Side-chain replacements in a minibinder against an alpha/beta hydrolase

Our target is an alpha/beta hydrolase from Clostridium butyricum.

Target sequence: MRLEDIKLWEKNVPDADLISTIEDLNNEGLPTLTPYLLKGEKPRTAIIVCPGGSFQFRASIEGEPIAKWLNQIGINAFVLNYRVAPFTPFTSTKDAVRAVRYIRYHALKFNIDPERIGMIGFSAGGYLTAFVGTRFDNGIIEPDSRNAQIMSMF

Starting binder sequence: MEREERELVEILKELRPLAKETGSEINFFYKDGDREYIVRITKDGELFLYNPNSDVILELVEEEN

The predicted pose of the binder on its target:
Amino acid sequence: MRLEDIKLWEKNVPDADLISTIEDLNNEGLPTLTPYLLKGEKPRTAIIVCPGGSFQFRASIEGEPIAKWLNQIGINAFVLNYRVAPFTPFTSTKDAVRAVRYIRYHALKFNIDPERIGMIGFSAGGYLTAFVGTRFDNGIIEPDSRNAQIMSMF
Amino acid sequence: MEREERELVEILKELRPLAKETGSEINFFYKDGDREYIVRITKDGELFLYNPNSDVILELVEEEN
Repeated sequence: MRLEDIKLWEKNVPDADLISTIEDLNNEGLPTLTPYLLKGEKPRTAIIVCPGGSFQFRASIEGEPIAKWLNQIGINAFVLNYRVAPFTPFTSTKDAVRAVRYIRYHALKFNIDPERIGMIGFSAGGYLTAFVGTRFDNGIIEPDSRNAQIMSMF
Repeated sequence: MEREERELVEILKELRPLAKETGSEINFFYKDGDREYIVRITKDGELFLYNPNSDVILELVEEEN
């Protein structure tokens, strides 16, 4: 079920000052999450969907349709409405990191298993996903960078 | 196979054709407890799987029927 959008920052949104003298029609009220949550008693996996768009826009076909498909296979979804131009991808990256931390912190509220969180990204959203994956940790306070290395499974 | 691994495989089976249809590279991060996976799916449907903990093996993950 799609729910009301969630502001990732209530106030003091990082980097907001960097474009304060430029009209920004693309990022009003952002960053946000659009929740697509399943009903039920057991906590489920959650996956954050990061649409593509070359950091210029967020392709709608890579948002809600993907989230609804995840719901069909029993997975909670959130579409990340990350900030795009005129913000740089550094700002978009902060939005993605915040999204993971936010969802993990509030996992009980969302009926999400905090140990089963993922992210799917398309094109530019894929860059955000790879960045988060290489720096993801179990701490809510601060993500750390990590090197990817050899894996023997799958 | 673990139930969690079956979920990962089910997701990947759907994402591969989607990458081809959209012409978009897809990156997928998945955490299940202490197991973490980073998956890159090329626009041609090739799968590359990484483990960010200590070792990453770059492999094509599976044959499709």

Every structure and outcome here is a computer prediction, and none comes from an experiment.

We begin with a mutant carrying L12Y and D55V, which is predicted to diminish binding relative to the starting design. The binder's Leu12, in its first helix, and Asp55, in its second, have no steady contact with the target, yet the mutant cannot be placed reliably. Lost contacts do not explain this, though the replacements might disturb the binder's own fold.

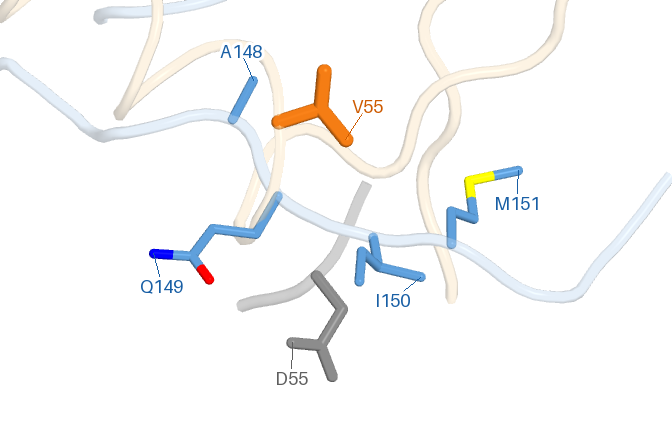
D55V, with the mutant laid onto the earlier pose near target Ala148, Gln149, Ile150 and Met151, shows the old side chain in gray, the new in orange and target residues in blue. Each close-up shows one of several predicted models, with close polar atoms joined by dashes; only those that persist from model to model count as bonds in the text.

Next come F28E and F29Y, together predicted to be severely damaging. Both sit in the binder's first strand. Phe28 rests against the target's Ile47 and Ile120, while Phe29 lies over Gly118, Gly133 and Phe136 and forms a backbone hydrogen bond with Met119. The mutant has no dependable pose. Burying a carboxylate between isoleucines is probably costly, and the tyrosine hydroxyl may also fit poorly, but we cannot separate the two.

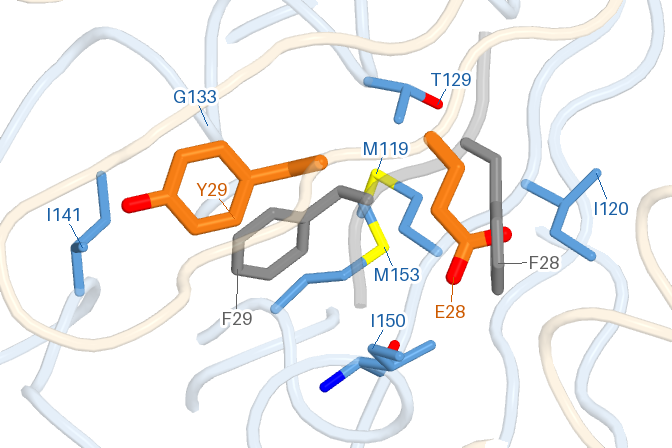
F28E and F29Y are shown with target residues including Met119, Ile120, Thr129 and Gly133.

Pairing L12F with F28M is predicted to diminish binding. Methionine keeps binder position 28 hydrophobic, but the complex again becomes uncertain. A flexible chain may cover the target's Ile47 and Ile120 less well than a ring does, although the larger residue at 12 could equally be responsible.

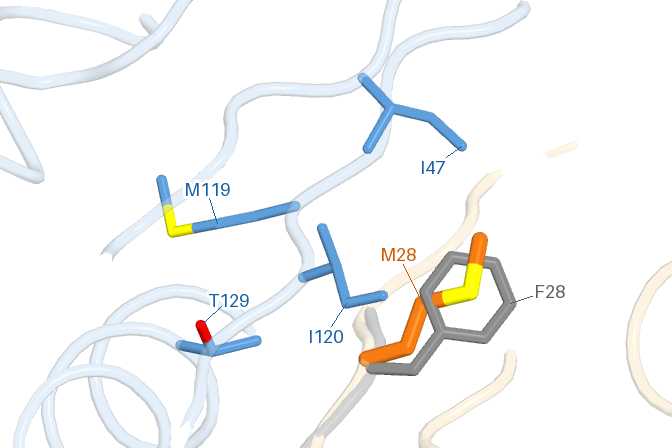
F28M is shown with target Ile47, Met119, Ile120 and Thr129.

For L12A, E25D and Y37R, the prediction is a damaging combination. Of the original binder residues, only Glu25, in the loop before the first strand, holds the target steadily, through a backbone hydrogen bond with Ser123. Aspartate could in principle keep that bond, but no clear binding mode emerges. Shrinking Leu12 or charging position 37, in the second strand, may unsettle the fold.

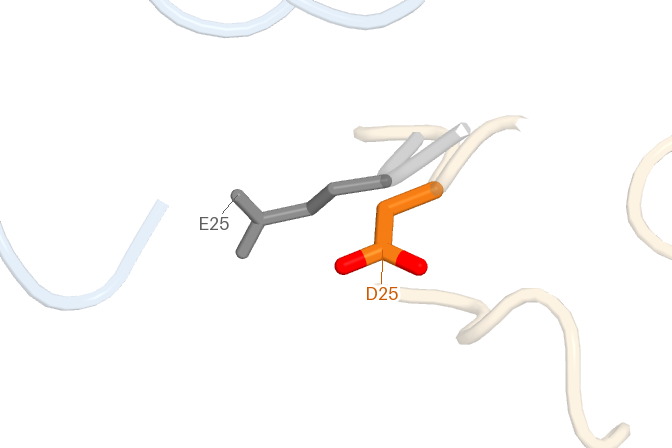
E25D is shown, with no target residue close enough to draw.

A mutant with L12Y and D55E is predicted to diminish binding. Neither original residue engages the target steadily, and the mutant's placement is unresolved. Because glutamate preserves the charge at binder position 55, suspicion falls on the tyrosine, though it is never tested alone.

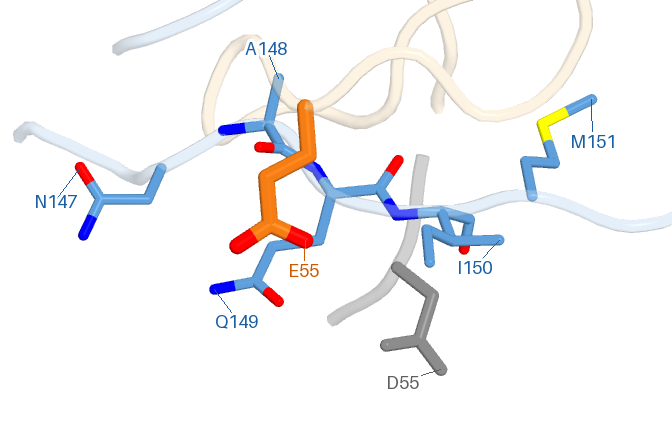
D55E is shown on the mutant laid onto the earlier pose, near target Asn147, Ala148, Gln149, Ile150 and Met151.

Now take L12S, I26A and D55K, which are predicted to diminish binding sharply. The binder's Ile26, at the start of the first strand, leans against the target's Phe122, and the mutant yields no trustworthy complex. Alanine offers that ring much less surface and is a poorer strand former. A polar serine at 12 may add to the cost, and the lysine's share is unknown.

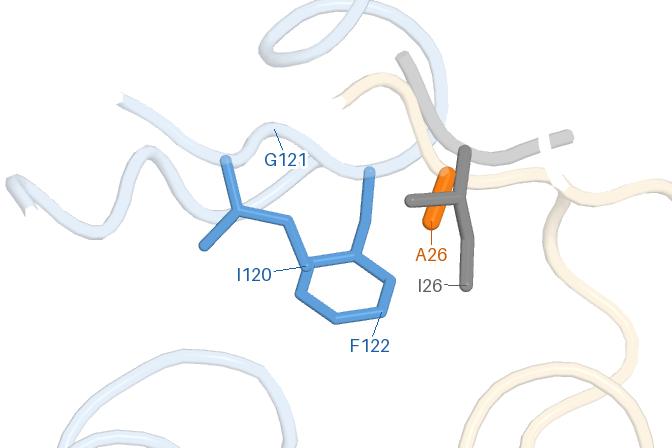
I26A is shown with target Ile120, Gly121 and Phe122.

On its own, N51F is predicted to be damaging. Asn51 lies in a binder loop without a steady target partner, and with phenylalanine there the pose is in doubt. The contacts offer no explanation, though asparagine often supports turns that other residues strain.

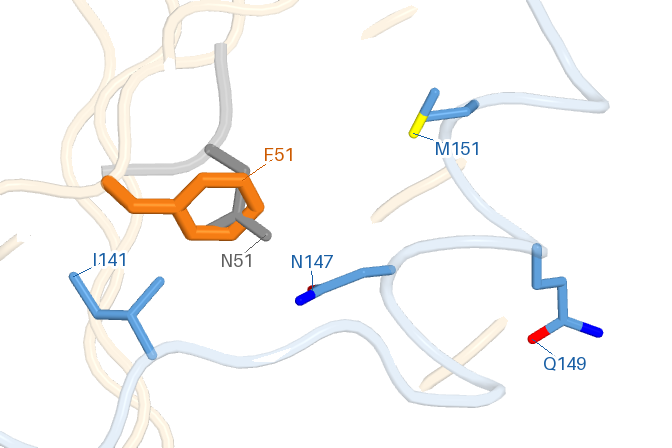
N51F is shown with target Ile141, Asn147, Gln149 and Met151.

The single replacement L15F is predicted to diminish binding. From the binder's first helix, Leu15 nestles against the target's Trp69 and Ile120, whereas the phenylalanine mutant finds no convincing fit. Both side chains are hydrophobic, so the likely trouble is a ring too broad and rigid for the space.

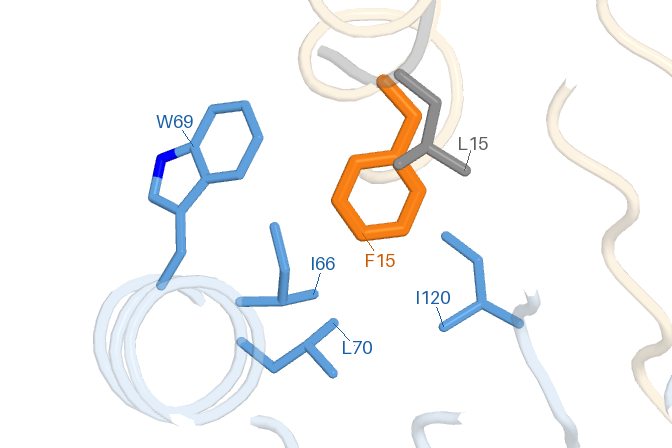
L15F is shown with target Ile66, Trp69, Leu70 and Ile120.

With K31L, the prediction is a large boost to binding. Lys31, late in the binder's first strand, forms a backbone hydrogen bond with the target's Ile117 and touches Phe136, but it also brings a positive charge close to Arg104. Leucine keeps both contacts and removes the like-charge pairing. Nearby, the binder's Phe29 gains contact with Met119, Thr129 and Val132, while its Ile38 leaves Gly133. Relieving the repulsion plausibly lets the strand seat better. This mutant becomes the best design so far.

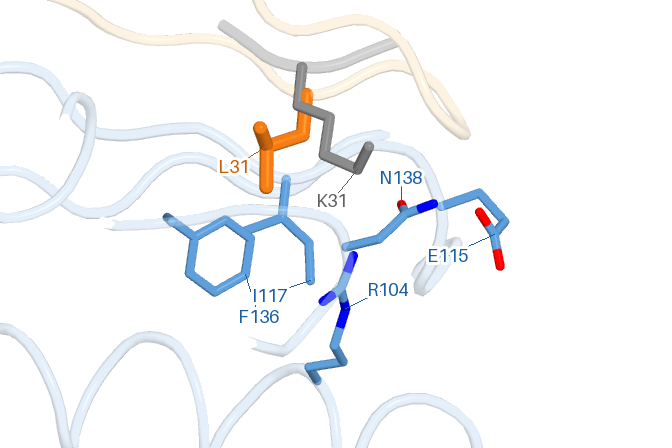
K31L is shown with target Arg104, Glu115, Ile117, Phe136 and Asn138.

Added to that design, E25P is predicted to be severely damaging. The backbone hydrogen bond with the target's Ser123 survives, and the binder's Asn27 even gains one to the backbone of Gly126. However, the binder's Ser24 loses touch with Phe122, and its Glu36 with Gly133. Proline may lock the loop in an awkward shape, but these modest shifts do not fully explain so large a loss.

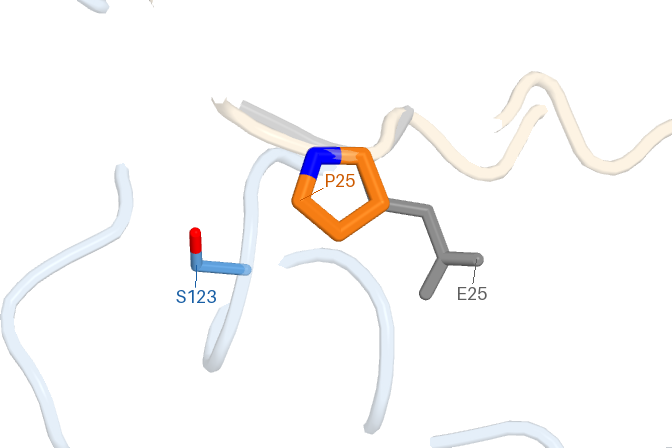
E25P is shown with target Ser123.

Together, L15W, Y30R and D34E are predicted to diminish binding greatly, and no reliable pose remains. Tryptophan is even bulkier than phenylalanine at binder position 15 and probably crowds the target's Trp69 and Ile120. In the first strand, Tyr30 donates or accepts a hydrogen bond with the target's Arg116, so arginine there could trade attraction for repulsion. Asp34, in the following loop, has no steady target contact to lose.

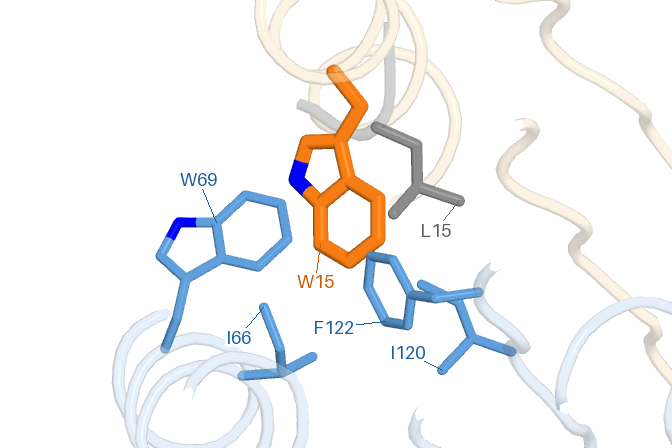
L15W is shown with target Ile66, Trp69, Ile120 and Phe122.

The pair T22R and N27V is predicted to boost binding. At the end of the binder's first helix, Thr22 only grazes the target's Glu62 and Phe122, whereas arginine reaches along Ile61 and Glu62 and forms a salt bridge with the latter. In the first strand, Val27 retains the asparagine's backbone hydrogen bond with Gly121 and contact with Gly126 and Thr129, and adds Ala130 and Phe154. Valine suits both a strand and this largely nonpolar patch. Elsewhere, the binder's Ile38 regains Gly133, while Ser24, Phe29 and Glu36 give up some packing. Either replacement could drive the gain, and both go forward.

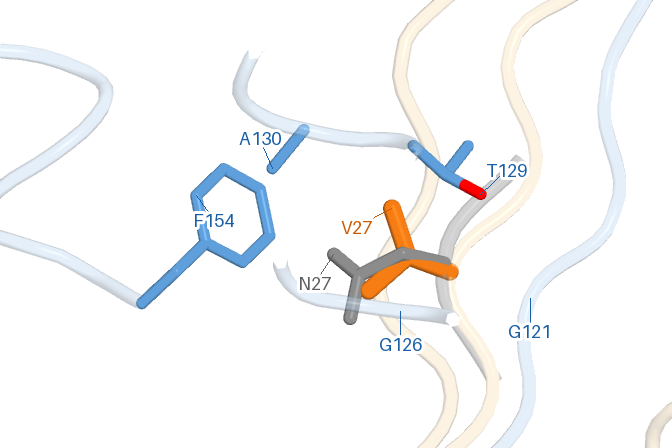
N27V is shown with target Gly121, Gly126, Thr129, Ala130 and Phe154.

Reversing a charge with E14K is predicted to be tolerated, with essentially no change. In the binder's first helix, lysine lies against the target's Trp69 just as glutamate does, although neighboring Leu15 loses its contact with that ring. The contact at 14 seems to rely on the side chain's carbon stem. We keep Glu14.

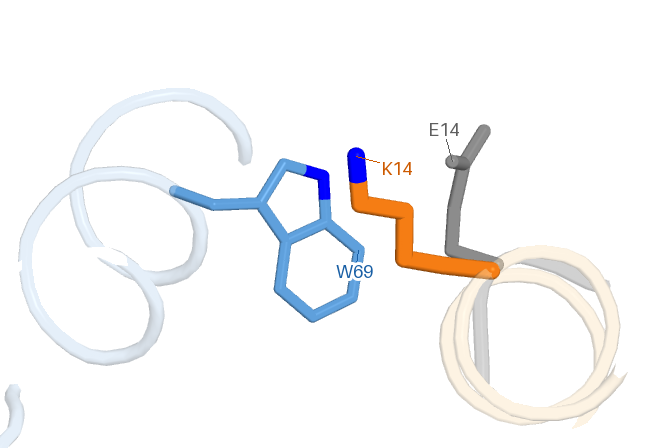
E14K is shown with target Trp69.

A mutant combining E7W and E10L, both in the first helix, is predicted to be damaging. The binder's Glu7 touches the target's Thr45 and Ile75, hydrogen bonds to Thr45 and forms a salt bridge with Arg116. Tryptophan keeps the packing and adds Ile47 but forfeits both polar interactions, with the binder's Glu4 taking up a bridge to Arg116. Where Glu10 rests on Ile73, leucine merely brushes Trp69 and Ile73. The added hydrophobic surface apparently fails to repay these losses.

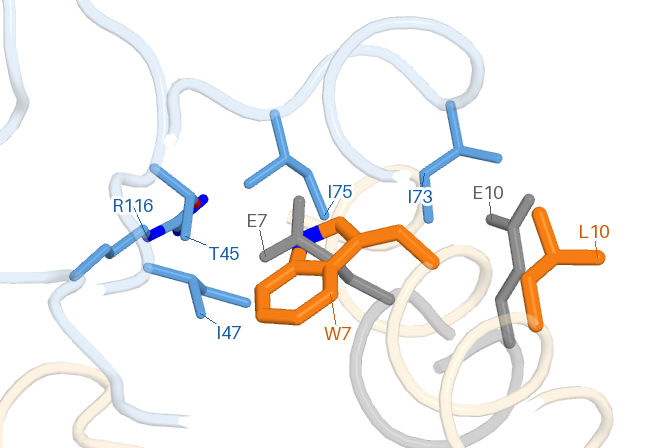
E7W and E10L are shown with target Thr45, Ile47, Ile73, Ile75 and Arg116.

Introducing F29L and L49P is predicted to be advantageous. Like phenylalanine, the binder's Leu29 keeps the backbone hydrogen bond with the target's Met119 and contacts Met119 and Gly133, but it exchanges Phe136 for Val132. The binder's Tyr30 now meets Thr45 and Glu36 meets Gly133, while Phe28 leaves Ile47, and Val27 and Arg40 leave Phe154. The smaller leucine may fit better against the target helix. Position 49, in the third strand, has no steady target contact either way, though proline could act through the fold. Both replacements enter the best design so far.

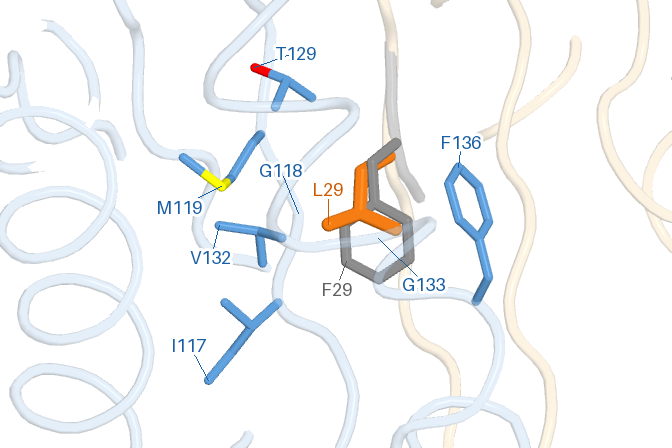
F29L is shown with target residues including Met119, Val132, Gly133 and Phe136.

In this new background, E14K is again predicted to be tolerated, without real gain. Lysine preserves the contact with the target's Trp69, and the binder's Glu10 and Ile11 pick up Ile73 and Trp69, respectively. Extra contacts evidently need not improve the prediction, and Glu14 stays.

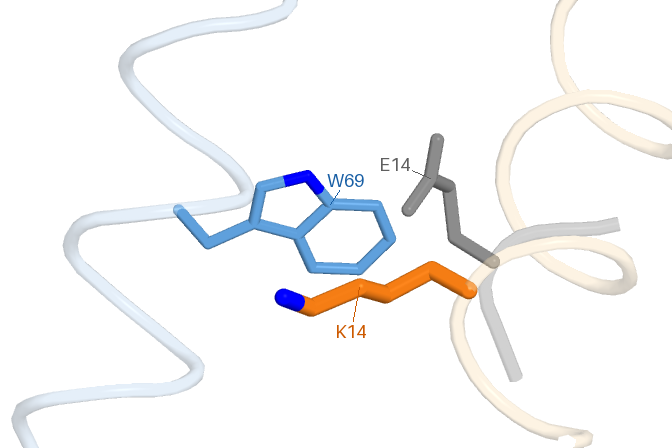
E14K is shown beside target Trp69.

The replacements R3V, E10A and I38L are predicted to leave binding about the same. Valine removes the binder's Arg3, in the first helix, from beside the target's like-charged Lys42, but makes no steady contact itself. Position 10 has none before or after, and in the second strand leucine meets Gly133 as isoleucine does. Repulsion near the binder's tip may matter little, unless the other replacements mask a gain. None is kept.

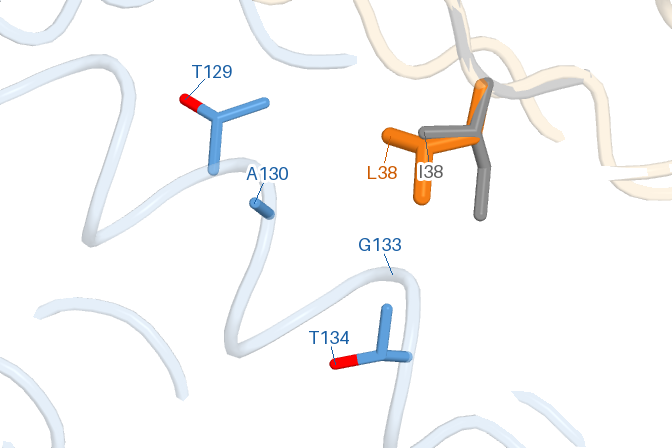
I38L is shown with target Thr129, Ala130, Gly133 and Thr134.

With Y50L, D55K and E64S, the mutant is predicted to boost binding. These binder positions, one in a loop and two in the second helix, make no steady target contact before or after, and the binder's Tyr30 loses its contact with Thr45. The interface does not explain the gain, which may reflect the fold or a less negative overall charge. Notably, D55K also appears in the earlier, strongly damaging mutant with L12S and I26A, which suggests that its companions were responsible there. All three replacements are kept.

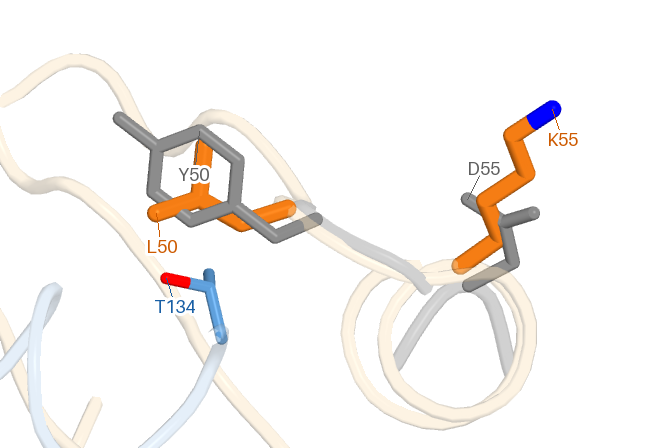
Y50L and D55K are shown with target Thr134.

That mutant is the best overall. It carries T22R, N27V, F29L, K31L, L49P, Y50L, D55K and E64S, has a confidently modelled interface, and is predicted to bind far better than the starting design.

Final binder sequence: MEREERELVEILKELRPLAKERGSEIVFLYLDGDREYIVRITKDGELFPLNPNSKVILELVEESN

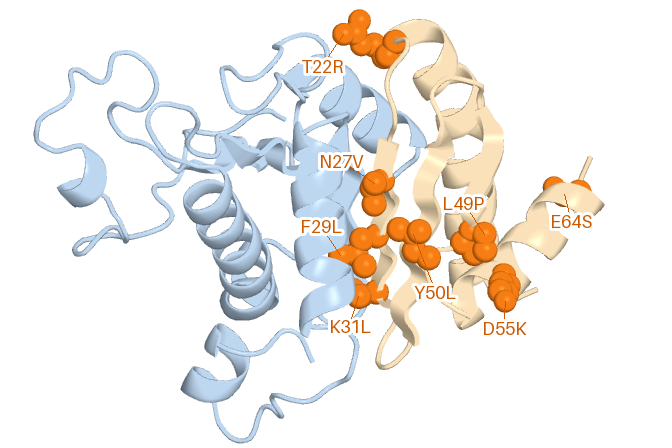
The whole final complex shows the target in pale blue, the binder in pale orange and side chains that differ from the start as orange spheres.

So what does this target want? The predictions favor a binder strand that pairs with its backbone, with binder residues 25, 27, 29, 31 and 33 hydrogen bonding to the target's Ser123, Gly121, Met119, Ile117 and Glu115. They favor aliphatic side chains at 27, 29 and 31, most clearly leucine in place of the lysine near the target's Arg104. Between these, the binder's Ile26 and Phe28 cover the target's Phe122 and Ile120.

Along the binder's first helix, the favored design sets Ile11 against the target's Ile75, Leu15 against Trp69 and Ile120, and Leu18 against Ile66 and Phe122. Polar anchors flank this hydrophobic stretch, with Glu7 hydrogen bonding to the target's Thr45 and Arg22 pairing with Glu62. Position 14 accepts either glutamate or lysine.

The predictions argue against aromatic bulk at 15, proline at 25 and phenylalanine at 51. Less certainly, because these replacements come only in combinations, they also discourage charge at 28, arginine at 30, a small residue at 26, and the loss of Glu7 or Leu12.